# Point mutations in a minibinder designed against a Nudix hydrolase domain

The starting design is a 75-residue minibinder that lays two helices and their connecting loop against a Nudix hydrolase domain-containing protein from Candidatus Daviesbacteria. All structures and binding outcomes here are computational predictions, and none has been measured experimentally.

Target sequence: MNLKRLPFEEFKSIYSKVPRLCVDLIVQKDNGIVLIKRAIEPSLGKWHFPGGTVLLGESLEDTIHRIAKEELNIKVSIEKLLGYMEFFKTGIKSFGNEASGESVSIAFLTHYQGGKMQGGVQGHELEIFNAIPEGMVEEQAIFLKNTLGFKGL

Starting binder sequence: GDEEEEEEIFEEMREYLIYIKGKLEQALEKGFIDKEQFKELFKVIVKRINRYIIRILKEMGSPSAEKLEEIVKNN

Computed backbone of the complex, before any changes:
């Protein structure tokens, strides 16, 4: 599939007017889930789900497999949708001095199916957790607690 | 004028909703979501889009902002 990211100015123009549709993966492996640690701002040093924006021309399934490959270098099987999260203006300045608008992220339960797990191109630190780690993105920590019964460390 | 800008905003919103609905319909067809999840997700996205439109209309000083707020509140 020939998926292409939008040029930055077009992306900014669109997402200043409408919420982004995103996907987050809850990747089960070794009795826990895989989280990645932000290596760059925003949210430097916080643990979060592998995730990203649904690109033009992608189905939700396409997005899930792309994120698994890009963020973790793995293959996954898709079990089910677990729910969604809403992200309001987070203070992220990915568009210069203008924060992007809101997003809705659809969270899918997935299972590791192979591949040499590693933190993608940006070298994100990754780890498997069976409890909510210290310094996790707040909305996602709440999601884990409410949907999978995770407890704090 | 302002009416032309408002019509453009609503047209962009309509196009985006059709695009998102298509993504959700594909997921429903493939069995990754069920009908209740489809309805809930679409409703959430519509709610977020309406909040964006209301914000833009308020920044323009448009009286349409208050009308849309009433419609959304009564939803």
């Amino acid at each position: 599939m020939n998926l292409k990211r939008l040029p930055f100015e077009e992306f900014k123009s669109i997402y200043s007017k409408v919420p982004r549709l995103c996907v987050d993966l809850i990747v089960q492996k070794d009795n826990g889930i895989v989280l990645i640690k932000r290596a760059i701002e925003p949210s430097l040093g916080k643990w979060h789900f592998p995730g990203g924006t649904v690109l033009l021309g992608e189905s939700l399934e396409d997005t899930i497999h792309r994120i698994a490959k890009e963020e973790l270098n793995i293959k996954v099987s898709i079990e089910k949708l677990l729910g969604y999260m809403e992200f309001f203006k987070t203070g992220i300045k990915s568009f210069g001095n203008e924060a992007s608008g809101e997003s809705v992220s659809i969270a899918f339960l997935t299972h590791y199916q192979g591949g040499k797990m590693q933190g993608g191109v940006q070298g994100h630190e990754l780890e498997i957790f069976n409890a909510i780690p210290e310094g996790m993105v707040e909305e996602q920590a709440i999601f884990l607690k409410n949907t999978l019964g995770f407890k704090g460390l | 004028g302002d009416e032309e800008e408002e019509e453009e905003i609503f047209e962009e919103m309509r196009e985006y909703l059709i695009y998102i609905k298509g993504k959700l319909e594909q997921a429903l067809e493939k069995g990754f979501i069920d009908k209740e999840q489809f309805k809930e997700l679409f409703k959430v996205i519509v709610k977020r889009i309406n909040r964006y439109i209301i914000r833009i209309l308020k920044e323009m000083g448009s009286p349409s902002a208050e009308k849309l707020e009433e419609i959304v509140k009564n939803n």

On binder helix 1, Y16, Y19 and I20 meet target V18, P19, L21 and L56, flanked by salt bridges from E12 to target K17 and from K30 to target E61. The binder's loop rests near target I78 and L81. Helix 2 crosses the target's strands, placing L41 and V44 over target Y84, V104 and I106, while R48, R51 and R55 face the acidic patch formed by target E86 and E102.

Each mutant is made from, and compared with, the parent sequence, meaning the best design at that point.

## Y52L

As a variant of the parent sequence, Y52L is predicted to be about as effective a binder. Leucine at this helix 2 position gives up tyrosine's contact with target S16 and its hydrogen bond to the target E102 backbone, but still touches target K17, V18, P19 and E102. Binder I56 also reaches target K17, so nonpolar packing may suffice here. The parent is kept.

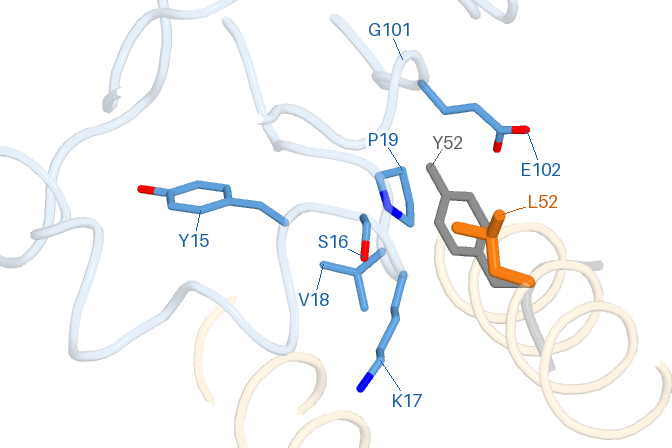
Y52L beside target K17, V18, P19 and E102, with the old side chain in gray, the new one in orange and target residues in blue. Throughout, dashed lines are the polar contacts of just the one model drawn; the text follows the consensus of the predictions, so the two can differ.

## F32D

For the F32D mutant, the predicted strength of binding shrinks. In the binder's loop, F32 lies against target E61 and I78, whereas the mutant cannot be placed reliably on the target. Aspartate probably both removes nonpolar packing and brings a repelling charge near target E61. F32 stays.

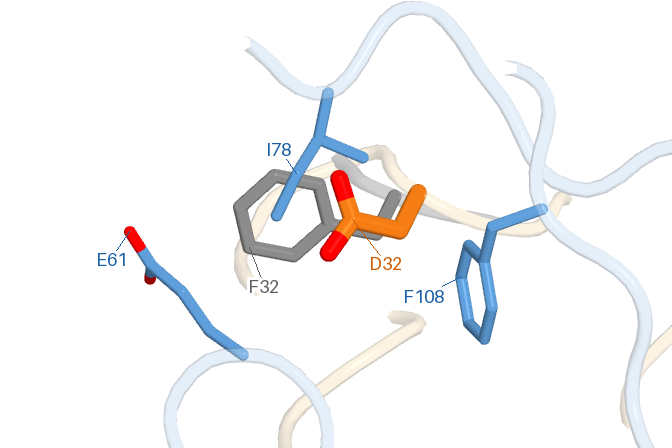
F32D with target E61, I78 and F108.

## E12W

Against the parent sequence, E12W is predicted to leave the design a poorer binder. Tryptophan cannot reproduce the salt bridge between helix 1 and target K17, and no dependable binding mode emerges. The lost charge, the added bulk or both may be responsible, and the mutation is dropped.

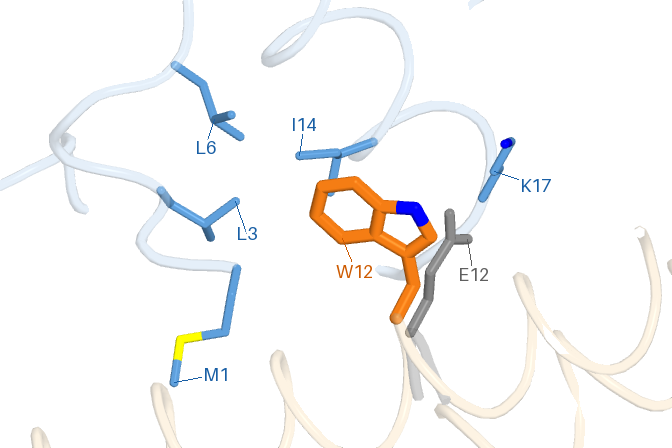
E12W with target M1, L3, L6, I14 and K17.

## Q37Y

The Q37Y mutant is modelled as a weaker binder than its parent. Q37, early in helix 2, sits against target L81, and with tyrosine the arrangement of the complex becomes uncertain. A rigid ring may fit poorly so close to the target strand. Glutamine is retained.

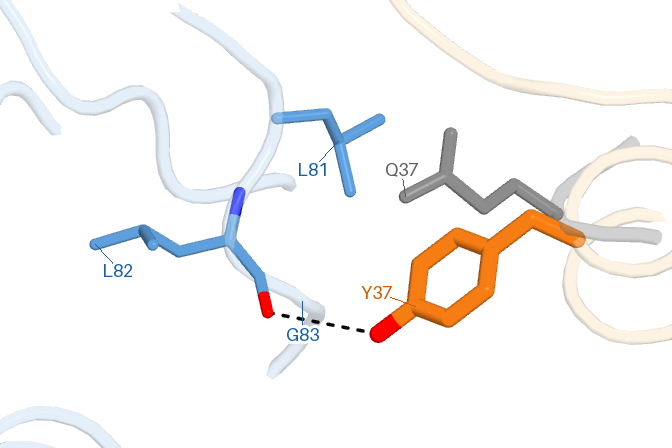
Q37Y with target L81, L82 and G83.

## E12K

With E12K, the computed strength of binding falls. The glutamate that pairs with target K17 becomes a like charge, and the binder finds no well-defined position. Repulsion is plausible, although the similar outcome of E12W suggests that losing the salt bridge may be enough in this parent. The mutation is discarded.

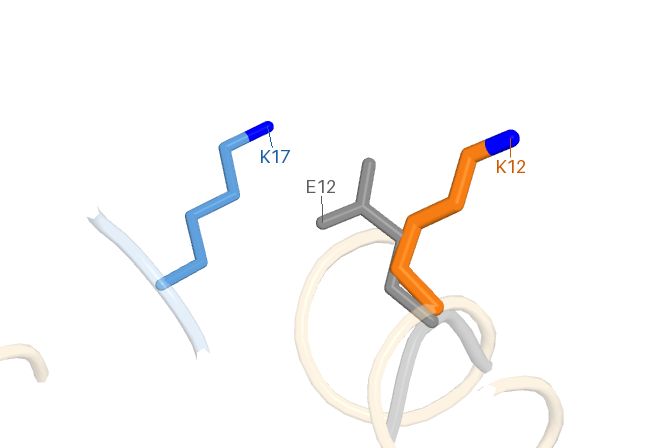
E12K, laid onto the earlier design's pose, with target K17.

## Y19W

Relative to the parent sequence, Y19W is predicted to give a better binder. Tyrosine at this helix 1 position touches target L56. Tryptophan keeps that contact, extends to target V54 and hydrogen bonds to the target L56 backbone. The indole appears to suit this target loop by combining a broad nonpolar face with an NH donor. Y19W is carried forward.

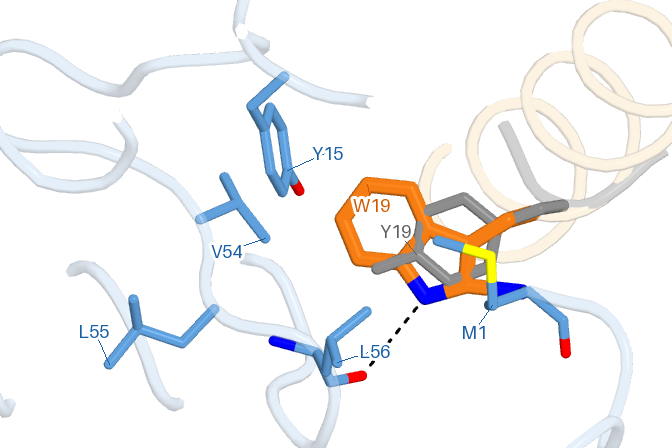
Y19W with target Y15, V54, L55 and L56.

## Q37Y in the Y19W background

As a variant of the new parent, Q37Y is predicted to be a far weaker binder. Here Q37 both touches target L81 and hydrogen bonds to its backbone, while the mutant has no trustworthy placement. Tyrosine probably cannot match the amide's geometry, consistent with a poor fit for the ring in both backgrounds. Q37 remains.

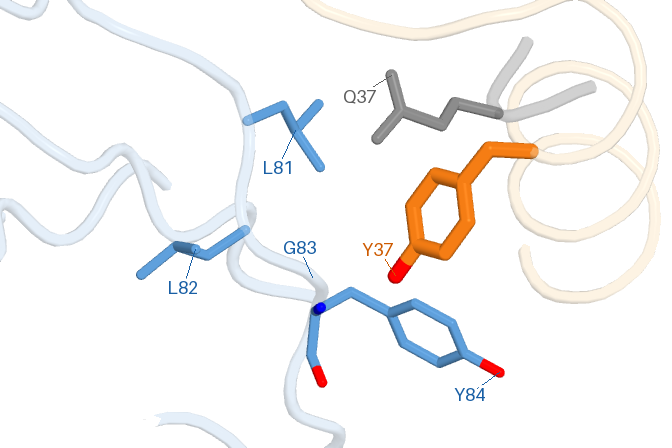
Q37Y with target L81, L82, G83 and Y84.

## E12S

For the E12S mutant, the predicted strength of binding persists. In this parent E12 no longer holds a stable contact with the target, and serine makes none either. Elsewhere, binder Y52 gains hydrogen bonds to the backbone of target S100 and E102. The contrast with E12W and E12K may reflect serine's small, neutral side chain, or the absence of a salt bridge to lose. The parent is unchanged.

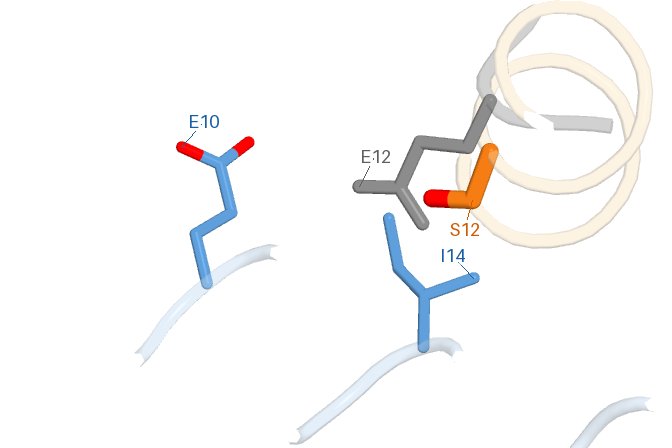
E12S with target E10 and I14.

## W19F

Against the parent sequence, W19F is expected to yield a poorer binder. Phenylalanine contacts target V54, L55 and L56 but cannot form tryptophan's hydrogen bond to the target L56 backbone. The binder shifts, bringing K23 against target V54 and breaking the backbone hydrogen bond between F32 and target L81. Aromatic packing alone seems insufficient, and W19 is kept.

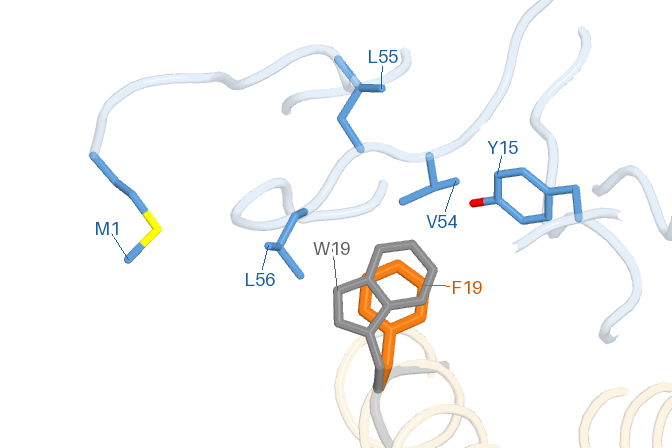
W19F with target Y15, V54, L55 and L56.

## L41R

L41R is computed to be a far weaker binder than the parent sequence. On helix 2, L41 nestles against target Y84 and I106, and the arginine mutant yields no reliable complex. Burying a long, charged side chain on this hydrophobic surface is the likely cost. The mutation is rejected.

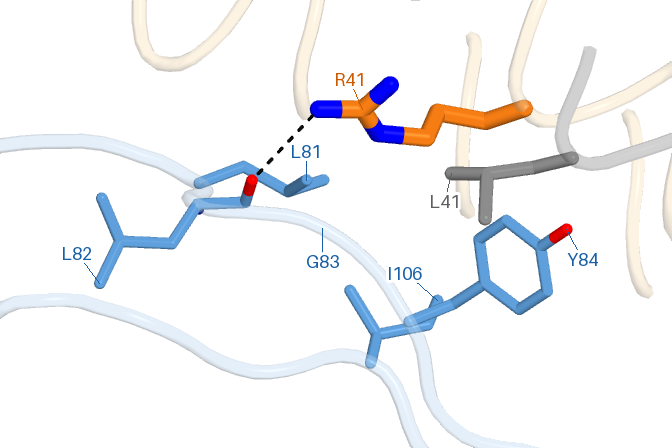
L41R with target L81, Y84 and I106.

## I45M

For the I45M mutant, the predicted strength of binding grows greatly. Both side chains reach from helix 2 to target V104, but the binder shifts and its I20 loses contact with target L21. These contacts do not explain so large a gain, though flexible, unbranched methionine may let the helices settle more favorably. I45M joins Y19W in the parent sequence.

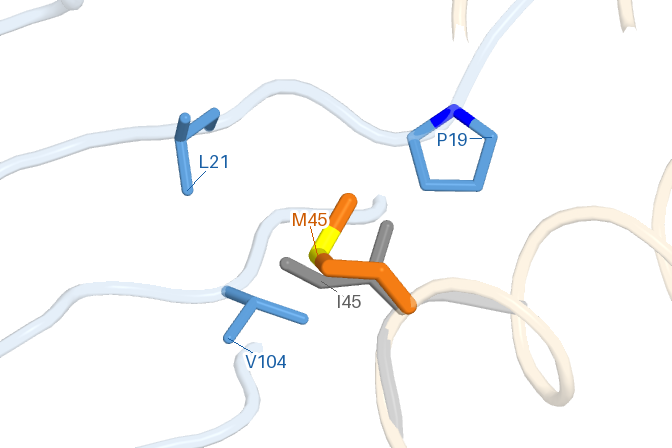
I45M with target P19, L21 and V104.

## I49T

Compared with the parent sequence, I49T is predicted to make a poorer binder. Either residue at this helix 2 position only grazes target P19. Binder I20 and M45 gain contact with target L21, as does Y52 with target E102, while V44 parts from target E86. The contacts offer no clear cause, but a hydroxyl may be unwelcome in these nonpolar surroundings. I49 stays.

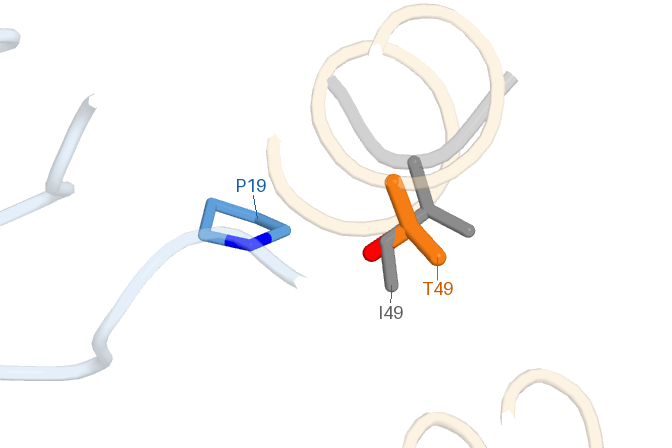
I49T with target P19.

## W19F in the I45M background

As a variant of this parent, W19F is modelled as a far weaker binder. W19 now spans target L21, V54 and L56 and bonds to the target L56 backbone. Phenylalanine retains only the packing against target L56, although binder K23 again picks up target V54. The result supports a role for both the size and the donor group of the indole, which is retained.

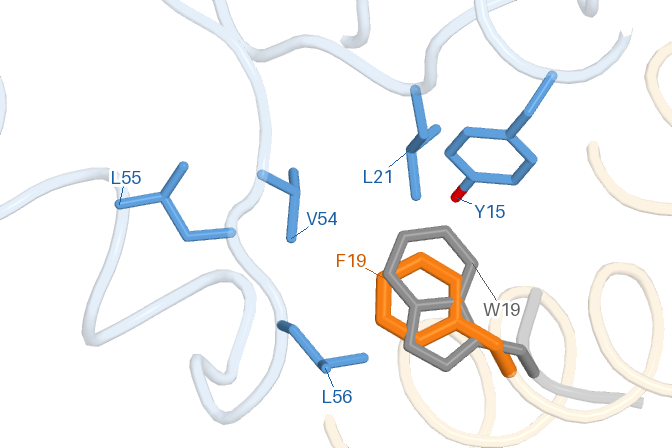
W19F with target Y15, L21, V54, L55 and L56.

## M45L

With M45L, the expected strength of binding declines. Leucine preserves methionine's contact with target V104 and adds target L21, so lost contact is not the explanation. Because isoleucine and leucine both fare worse than methionine, the site may prefer an unbranched chain. M45 is kept.

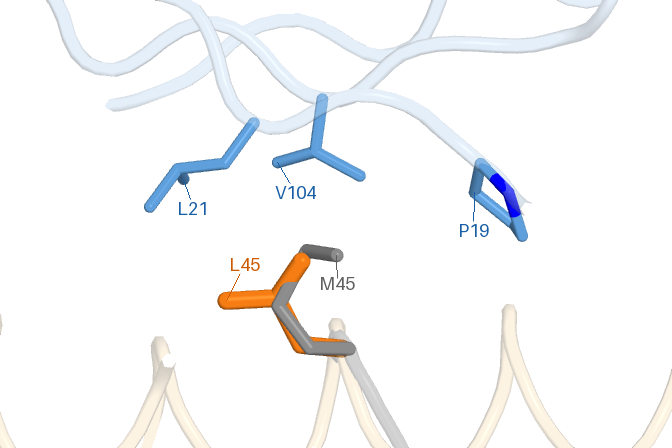
M45L with target P19, L21 and V104.

## R48V

Against the parent sequence, R48V is predicted to leave the design a poorer binder. R48 lies along target P19, F88 and V104 and forms salt bridges with target E86 and E102, whereas valine reaches only target P19 and V104. Binder R55 also loses its pairing with target E102. A new salt bridge from K47 to target E86, and contacts from Y16 and I49 to target P19, apparently cannot replace arginine's reach and charge. R48 remains.

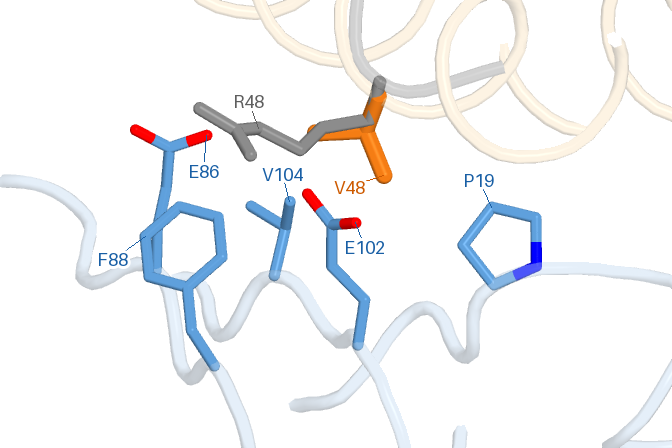
R48V with target P19, E86, F88, E102 and V104.

## R55K

The R55K mutant is predicted to bind about as effectively as its parent. Arginine forms a salt bridge with target E102, while lysine makes no lasting target contact. This pairing, far along helix 2, seems to contribute little, perhaps because it is exposed to solvent. The mutation is not adopted.

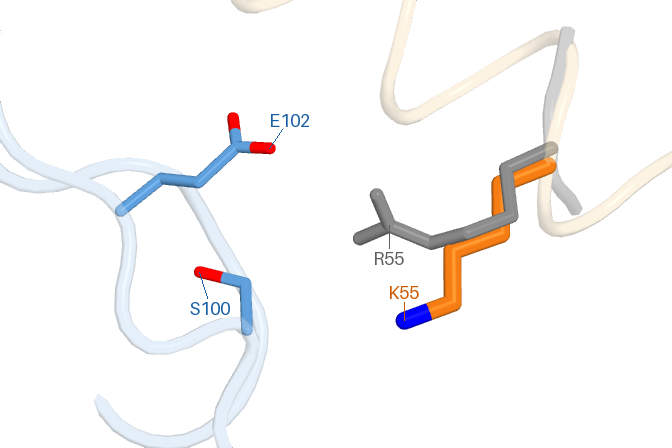
R55K with target S100 and E102.

## L41V

For the L41V mutant, the computed strength of binding grows. Valine keeps leucine's contact with target I106 but releases target Y84. Binder I33 now meets target F108 and Q37 regains its hydrogen bond to the target L81 backbone, while W19 leaves target L21 and E40 loses its hydrogen bond to target Y84. A smaller side chain that remains nonpolar may let the loop end of the binder sit closer. L41V is carried forward.

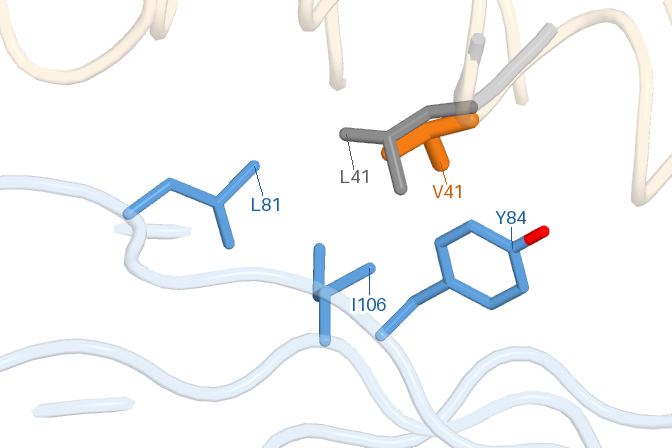
L41V with target L81, Y84 and I106.

## K47R

Relative to the parent sequence, K47R is predicted to leave binding essentially unchanged. Both residues form a salt bridge from helix 2 to target E86, suggesting that either positive side chain serves. Neighboring R48 gains contact with target V104 and hydrogen bonds to the backbone of target F87 and S103, without evident benefit. K47 is kept.

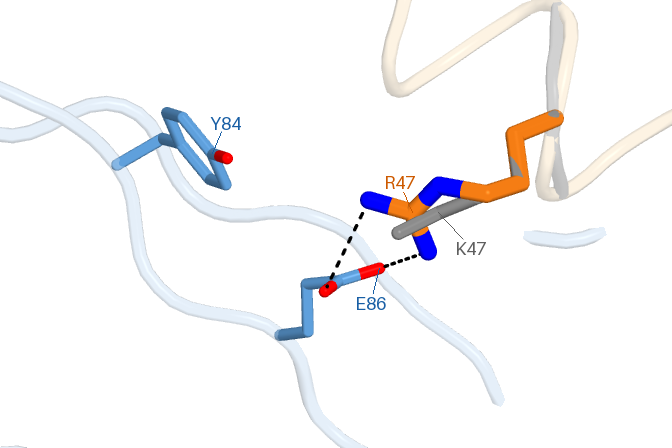
K47R with target Y84 and E86.

## E11N

As a variant of the parent sequence, E11N is expected to be a similarly effective binder. Neither glutamate nor asparagine at this helix 1 position engages the target consistently, which probably explains the tolerance. The parent stands.

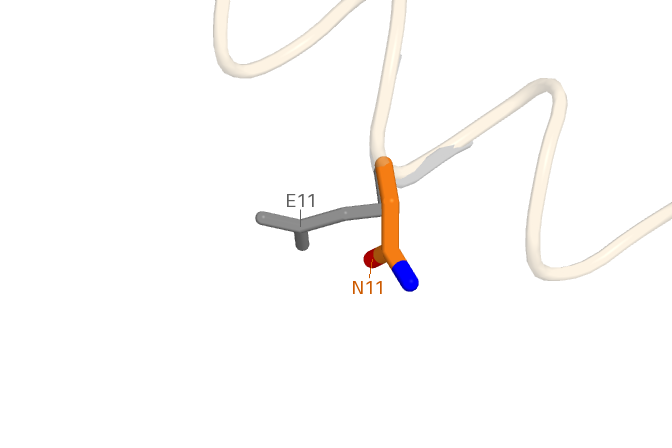
E11N, with no target residue close enough to be drawn.

## The Y19W, L41V and I45M design

The best design overall carries Y19W, L41V and I45M. It is predicted to bind far better than the starting design, and its interface is modelled with confidence.

Final binder sequence: GDEEEEEEIFEEMREYLIWIKGKLEQALEKGFIDKEQFKEVFKVMVKRINRYIIRILKEMGSPSAEKLEEIVKNN

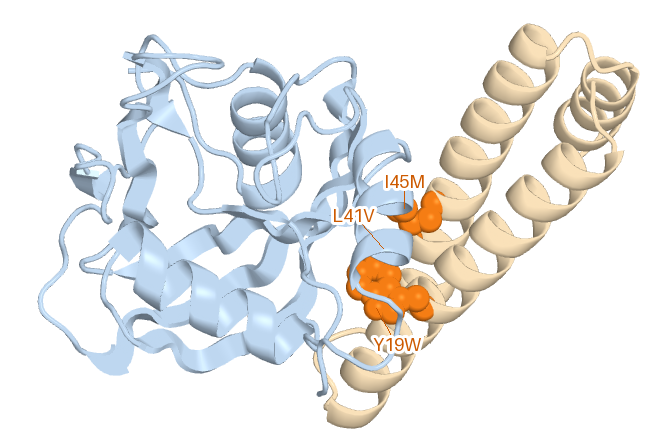
The final complex, with the target in pale blue, the binder in pale orange and the side chains changed by Y19W, L41V and I45M as orange spheres.

## What the target asks of a binder

The predictions favor a nonpolar center with carefully matched shapes. Binder position 19 prefers tryptophan, which in the final model touches target F11, Y15, V54 and L56 and hydrogen bonds to the target backbone. Over the target's strands, position 41 does best with a small hydrophobic valine against target I106, and position 45 with flexible methionine against target V104.

Around this center, the models favor F32 against target E61 and I78, the Q37 amide beside the target L81 backbone, nonpolar I49, and the long, positive R48 reaching target F88 and E86. Binder positions 11, 47, 52 and 55 tolerate the substitutions tried, as does position 12 with serine once its salt bridge is absent.

The predictions argue against aspartate at binder position 32, arginine at 41, tyrosine at 37, phenylalanine at 19, branched residues at 45, valine at 48 and threonine at 49. They also disfavor a bulky or positive residue at position 12 where glutamate pairs with target K17.